Designing a minibinder against a HupH domain protein

The target is a HupH hydrogenase expression protein C-terminal domain-containing protein from Acidihalobacter, possibly just one domain of it. Its site comprises an extended strand, a proline-rich loop and one face of a helix with neighbouring residues. The binder has 90 residues, including a helix and four strands.

Target sequence: MPLEDISVKVVHAPPPAGTTPNVRALQSEIATHLEALLQRGETNTIDLRSLPLLPGEREALCAALGRGEISARFDALGEAEIYETGFPGVWWTTLRAESGEVVAELIDIALQPPLLASHPVDVADGLARLRQDLADDENPPETAREDA

Starting binder: SYRELTDKDIEVIEAVLEKTLQVLEEYGVTNYSMRMTVPQVSKDSSTLNIKITAVDLDTNTLYEFTVVFDKDGNVKEIVLTIYKFDKSLQ

Structure prediction before any mutation:
Amino acid sequence: MPLEDISVKVVHAPPPAGTTPNVRALQSEIATHLEALLQRGETNTIDLRSLPLLPGEREALCAALGRGEISARFDALGEAEIYETGFPGVWWTTLRAESGEVVAELIDIALQPPLLASHPVDVADGLARLRQDLADDENPPETAREDA
Amino acid sequence: SYRELTDKDIEVIEAVLEKTLQVLEEYGVTNYSMRMTVPQVSKDSSTLNIKITAVDLDTNTLYEFTVVFDKDGNVKEIVLTIYKFDKSLQ
């Protein structure tokens, strides 16, 4: 399609008060991702650490998105926190090293946080362990019997 | 439920990007940060959500490009919304 055939309609709009171009652009991007999620079930992720944010813009975006009621925290080789923002389907994830340093910061657009989903391999392993427990109850190991 | 991008899809995306770059050049925007969303295309979807944002680092201006498709999946138009923010610590 020739470039000359693509019509461009220009609209000038006042910027929202108290924000920046980067924050507005990210909010617009998130809205586009939410539409894709709602209409087609498509998930998306924005890697905040890959963005050239100016000082204070991360905090401004955080404030603009707000905080909903759902959160999760888990510890591994550091600390992970995931919370739903004030916009359902928009999740803020922060991963910290044991030193407290932020090593990853993500916005996930999804019906549920991707990091909290169980994987089928893990489900299968858990099932095998549960079946073994059931088998042990039917044939208790000699060392586990109290009457003996 | 997702399909791979066809050659036509890729041609549309490239044409939109090329047009976006042409428009930015016409506005004299040479120092900018750009992002493009290219959503996965579902097999039954008639909607293609492509958005391109460019922040002009020299003027603190946001150029937001929204692609409008007709019902046949062809580009009908691009709506360019321009937000001129107050200069800050630039």

All structures and binding outcomes here are predictions, with no measured affinities behind them. Each variant is built on and compared with the current lead, initially the starting binder. Mutated residues always belong to the binder, and the residues they contact to the target.

1. Tyr27Trp, Thr37Asn and Lys84Leu come together. Thr37 rests against target His33, while Tyr27 grazes Val10 and Lys84 grazes Ala13 and Pro15. The variant ranks far worse and is discarded. No reliable binding arrangement emerges, and no single mutation can be blamed.

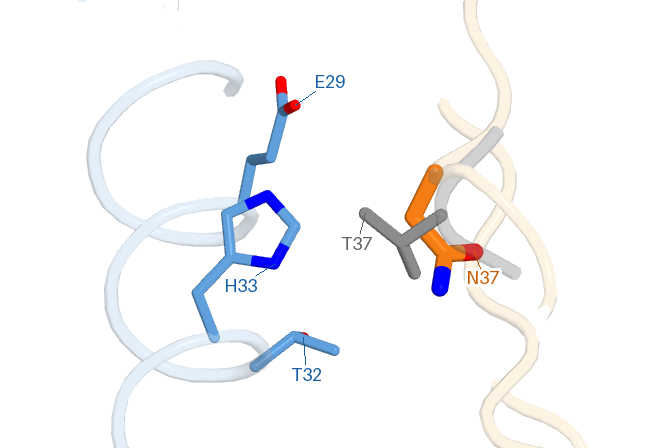
Thr37Asn near target Glu29, Thr32 and His33, with the old side chain gray, the new one orange and target residues blue. These views use one predicted model apiece and draw its polar contacts as dashes; the text counts only contacts that most of the models share.

2. Thr37Trp alone enlarges the first-strand residue facing target His33. Computed binding goes down, so Thr37 stays. The tryptophan lies against Glu29 and Thr32 instead, while binder Arg35 loses Leu51 and binder Leu62 loses Ala25. The bulky ring probably disturbs the fit along the target helix.

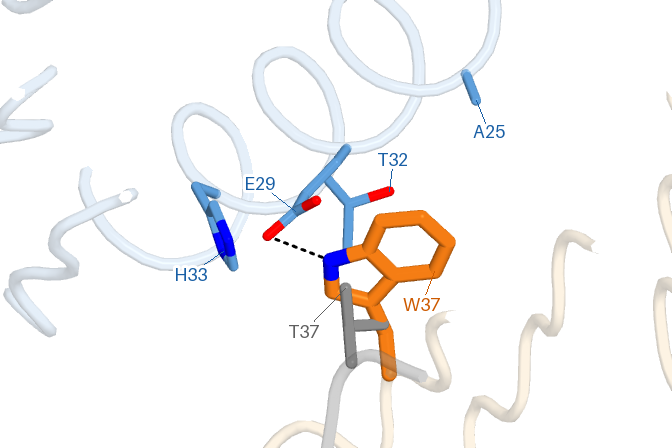
Thr37Trp with target Ala25, Glu29, Thr32 and His33.

3. Pro39Asn replaces a first-strand proline that has no consistent target contact. The variant ranks about the same and is not kept. Asn39 touches Ala36 and hydrogen-bonds to Glu42, and binder Gln40 engages Arg40, but these additions bring no clear advantage.

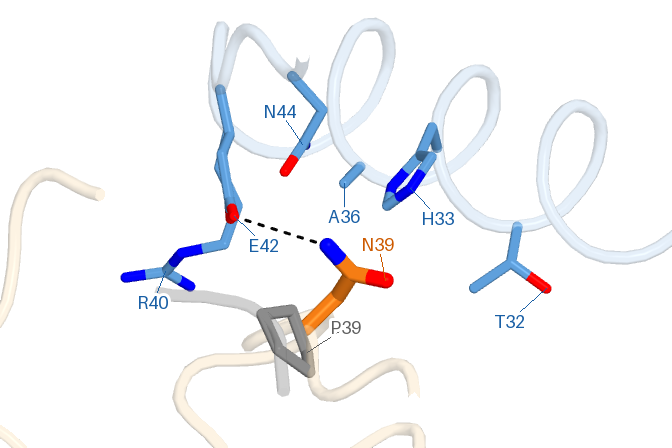
Pro39Asn with target His33, Ala36, Arg40 and Glu42.

4. Pro39Asn returns with Ser33Ile and Val41Leu. Ser33 only brushes target Pro52, and Val41 brushes Glu42. The combination is predicted to boost binding and becomes the current lead. Ile33 packs against Pro52, Leu41 against Ala36, and Asn39 again bonds to Glu42. Since Asn39 alone changed little, the added hydrophobic contacts plausibly contribute, though their shares cannot be separated.

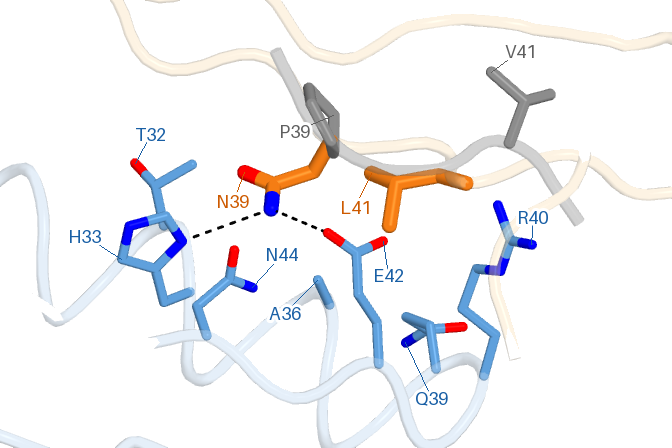
Pro39Asn and Val41Leu with target Ala36, Arg40 and Glu42.

5. Val75Leu, Ile78Tyr and Val79Phe enlarge residues in and just before the fourth strand. Val75 contacts target Met1, and Val79 skims Lys9 and Val11. Ile78 touches Ile6 and forms backbone hydrogen bonds with Ser7 and Lys9. The variant ranks worse and is dropped. Leu75 reaches Leu3 and Ile6, Tyr78 meets Val8 and Phe79 meets Lys9, but the Ser7 backbone bond disappears, as does Asn39's bond to Glu42. The extra bulk may disturb the strand pairing.

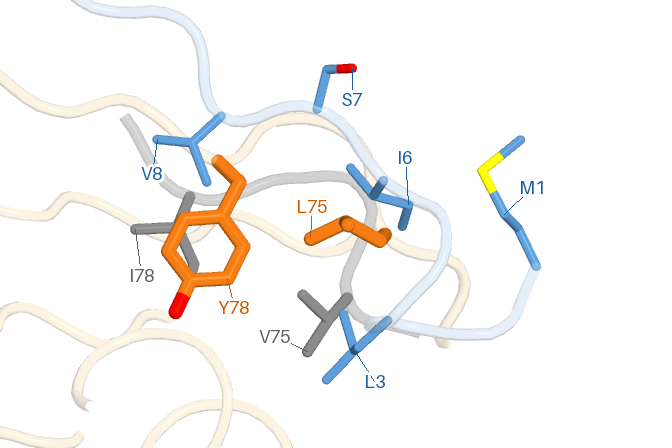
Ile78Tyr and Val75Leu with target Met1, Leu3, Ile6, Ser7 and Val8.

6. The next mutations are Leu41Gln, Ile82Val and Phe85Met. Leu41 touches target Ala36, while Ile82 contacts His12 and pairs its backbone with Val11 and Ala13. Phe85 nestles among Pro15, Pro16, Thr19, Thr20, Pro21 and Arg24. Computed binding falls steeply, and the lead is retained. No dependable complex is predicted; each mutation removes some nonpolar surface, so any could contribute.

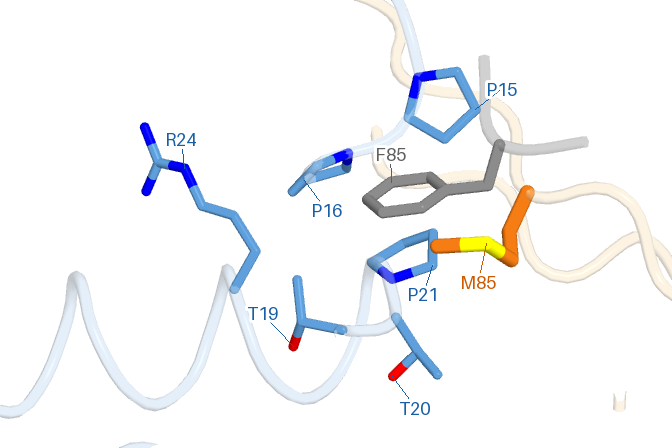
Phe85Met with target Pro15, Pro16, Thr19, Thr20, Pro21 and Arg24.

7. Asn39Glu puts a charge on the residue that touches target Ala36 and hydrogen-bonds to Glu42. It is predicted to diminish binding greatly and is rejected. Glu39 gains a salt bridge to Arg40, a hydrogen bond to His33 and contact with Thr32, but leaves both former partners. Binder Lys51 also loses its bond to Thr32. Repulsion from Glu42 may outweigh the new attraction.

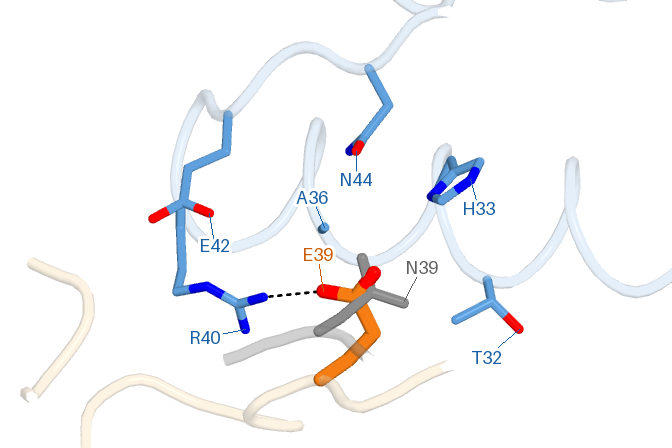
Asn39Glu with target Thr32, His33, Ala36, Arg40 and Glu42.

8. Ile78Val trims the residue that touches target Ile6 and pairs with Ser7 and Lys9. Computed binding is essentially unchanged, and the lead keeps isoleucine. Valine preserves all these contacts, probably because it is also beta-branched and well suited to a strand.

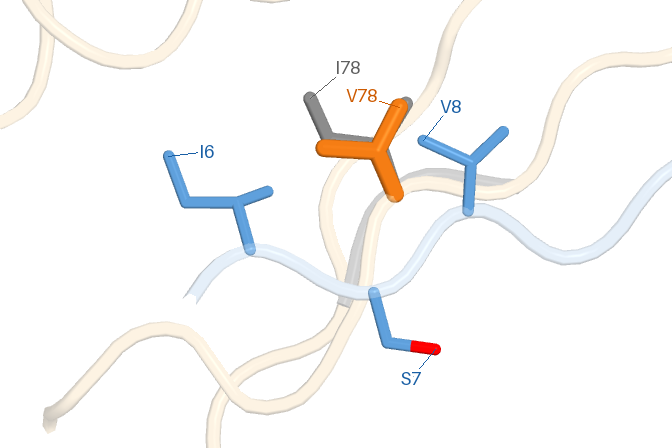
Ile78Val with target Ile6, Ser7 and Val8.

9. Tyr27Ile, Ser42Gly and Thr61Glu alter residues that only graze target Val10, Arg40 and Pro21, respectively. This variant ranks worse and is set aside. Gly42 makes a backbone hydrogen bond to Arg40, the other two have no lasting contact, and binder Leu62 loses Pro21. These small shifts do not clearly explain the decline.

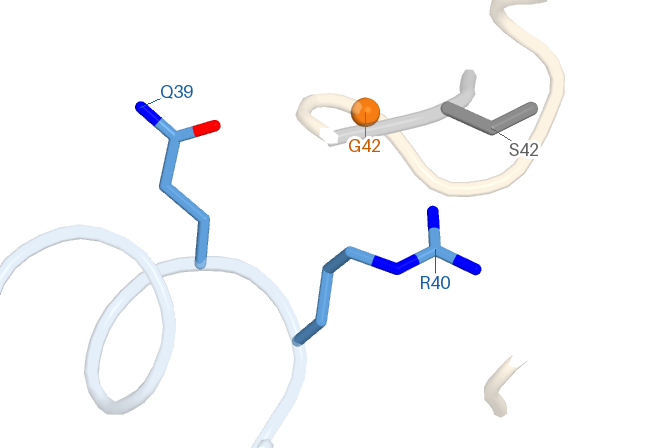
Ser42Gly with target Gln39 and Arg40.

10. Lys19Phe accompanies Ser42Leu and Phe85Tyr. Lys19, on the binder helix, hydrogen-bonds to the target's Leu3 backbone and lies against Leu3, Ile6 and Val8. Ser42 brushes Arg40, and Phe85 sits in the proline-rich loop. Computed binding goes down sharply, so none is kept. Phe19 loses the hydrogen bond and Ile6, and Leu42 finds no steady partner. Tyr85 bonds to Thr19 but loses Pro16 and Arg24, while binder Asn39 leaves Ala36 and Glu42. Losses at several places probably add up.

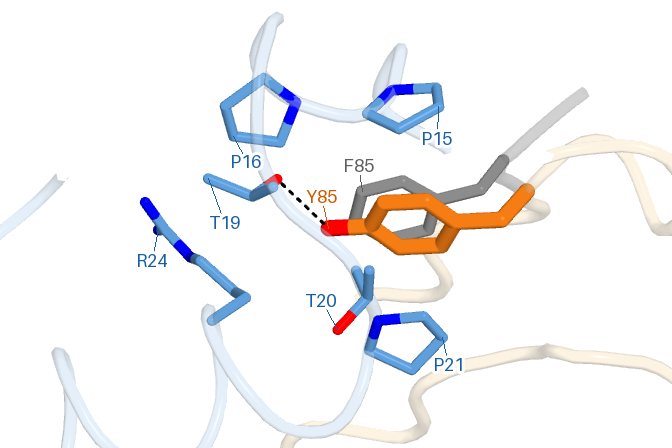
Phe85Tyr with target Pro15, Pro16, Thr19, Thr20, Pro21 and Arg24.

11. Phe85Met alone replaces the ring lying among the target's loop prolines, Thr19, Thr20 and Arg24. The variant ranks far worse, and Phe85 remains. Again no reliable complex is predicted, so this mutation could by itself account for variant 6. Flexible methionine probably cannot replace a broad aromatic face against proline rings.

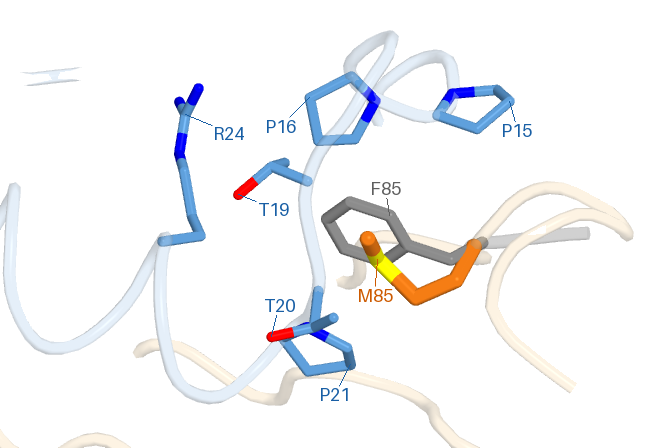
Phe85Met with target Pro15, Pro16, Thr19, Thr20, Pro21 and Arg24.

12. Lys51Phe replaces a second-strand lysine that hydrogen-bonds to target Ser28 and Thr32. Computed binding goes up, and this variant becomes the current lead. Phe51 lies across Ser28, Glu29 and Thr32, while binder Thr37 shifts from Thr32 back to His33. Although this helix patch is polar, covering it with a rigid ring seems worth more than a flexible lysine's hydrogen bonds.

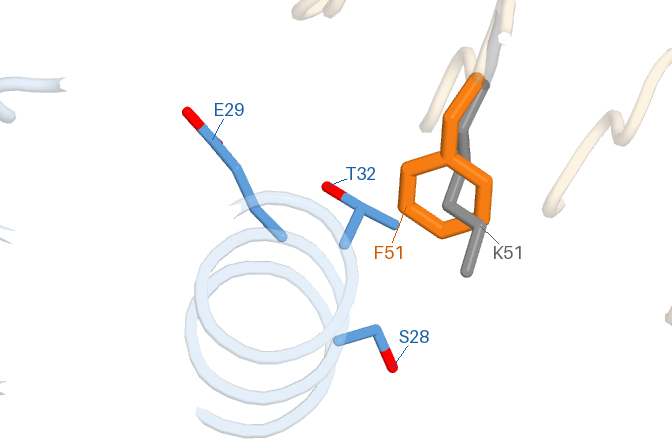
Lys51Phe with target Ser28, Glu29 and Thr32.

13. Glu64Gln, Glu77Phe and Ile82Met are combined. Glu64 hydrogen-bonds to target Ser28, and Glu77 touches Ser7. Ile82 contacts Val10 and His12 while pairing with Val11 and Ala13. The set is predicted to diminish binding severely and is discarded. With no trustworthy pose, the cause is unresolved, although losing a beta-branched residue might weaken the strand pairing.

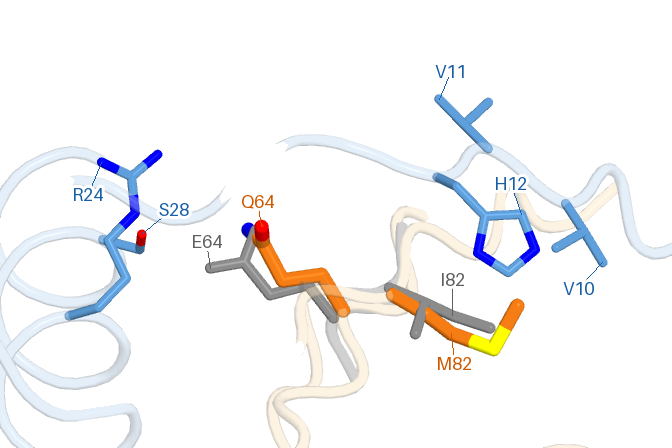
Ile82Met and Glu64Gln, overlaid on the lead's pose, with target Val10, Val11, His12, Arg24 and Ser28.

14. Ile33Arg, Asn39Asp and Tyr83Arg introduce charges. Ile33 covers target Pro52, and Asn39 now hydrogen-bonds to both His33 and Glu42. Tyr83 rests on Ala13 and Pro15 and bonds to Arg24. The variant ranks far worse, leaving the lead in place. Its placement on the target is uncertain, but like charges may repel: Asp39 near Glu42, and Arg83 near Arg24.

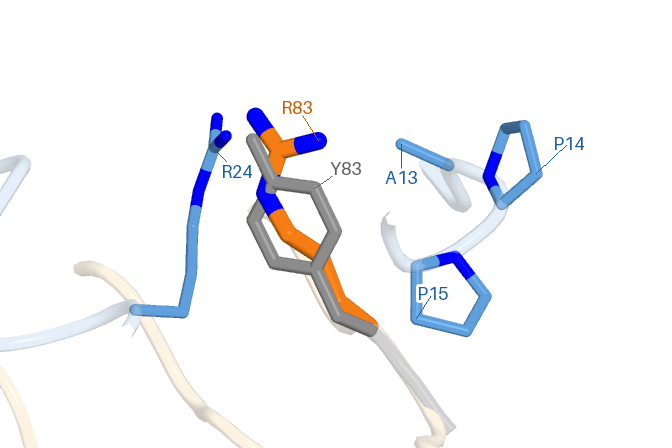
Tyr83Arg, overlaid on the lead's pose, with target Ala13, Pro14, Pro15 and Arg24.

15. Asn39Gly removes the side chain linking target His33, Ala36 and Glu42. Computed binding goes down, and asparagine is retained. Glycine scarcely reaches Glu42, and binder Phe51 loses Thr32. Given that proline matched asparagine earlier, glycine's flexibility may matter alongside the lost hydrogen bonds.

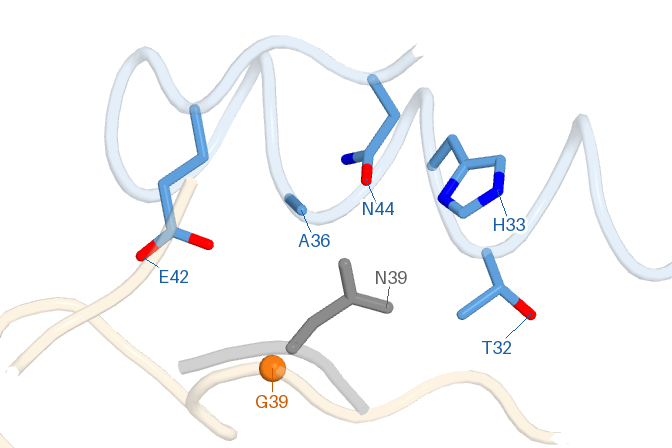
Asn39Gly with target Thr32, His33, Ala36 and Glu42.

16. Ile33Val, Arg35Asn and Val38Glu all fall in the first strand. Ile33 contacts target Pro52, Arg35 forms a salt bridge with Glu29 and touches Leu51, and Val38 skims Glu42. Computed binding drops greatly, and the variant is rejected. Val33 and Glu38 lack steady contacts, and Asn35 only brushes Glu29. Binder Asn39 also loses Glu42, and Phe51 loses Thr32. Together, the mutations appear to loosen this strand's hold.

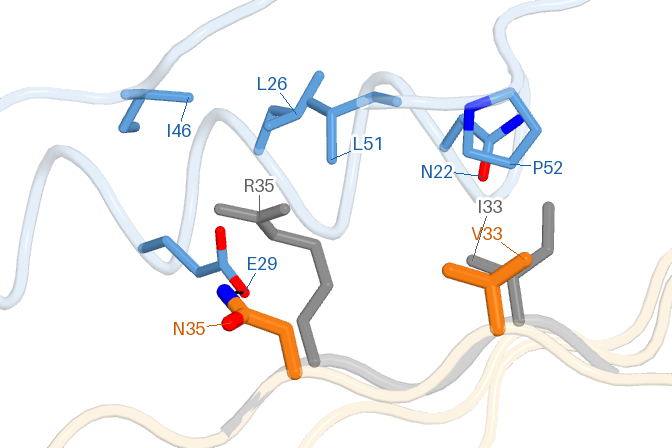
Arg35Asn and Ile33Val with target Glu29, Leu51 and Pro52.

17. Ile33Leu, Glu77Asp and Phe85Trp change residues facing target Pro52, Ser7 and the proline-rich loop, respectively. The variant ranks level with the current lead and is not adopted. Leu33 keeps Pro52, and Asp77 hydrogen-bonds to Ser7 and forms a salt bridge with Lys9. Trp85 loses Pro16 but keeps the other contacts and bonds to Thr19. Conserving each side chain's character probably preserves the fit.

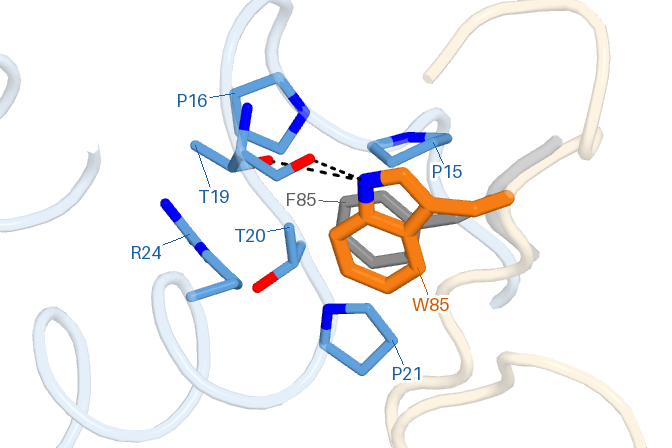
Phe85Trp with target Pro15, Pro16, Thr19, Thr20, Pro21 and Arg24.

The best design overall is variant 12, carrying Ser33Ile, Pro39Asn, Val41Leu and Lys51Phe. It ranks far better than the starting binder, and its interface is predicted with confidence.

Final binder: SYRELTDKDIEVIEAVLEKTLQVLEEYGVTNYIMRMTVNQLSKDSSTLNIFITAVDLDTNTLYEFTVVFDKDGNVKEIVLTIYKFDKSLQ

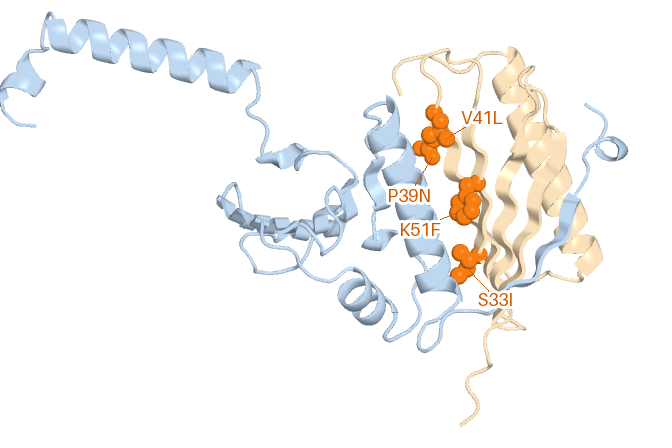
The whole final complex, with the target pale blue, the binder pale orange and side chains that differ from the start as orange spheres.

The predictions favor a binder whose residues 78, 80 and 82 pair through their backbones with the target strand from Ser7 to Ala13. Isoleucine or valine suits position 78. Binder Lys19 holds the target's N-terminal segment and Tyr83 bonds to Arg24, though neither was tested alone. The proline-rich loop calls for an aromatic ring at position 85: phenylalanine, or tryptophan in the one combination tried.

Along the target helix, the predictions favor phenylalanine at binder position 51, compact threonine at 37 and neutral asparagine at 39. Less directly, they support arginine at 35 opposite Glu29, isoleucine or leucine at 33 against Pro52, and leucine at 41 against Ala36. They argue against methionine at 85, tryptophan at 37, and glycine or negative charge at 39. A new hydrogen bond or salt bridge is no guarantee of better predicted binding, especially when established contacts are lost.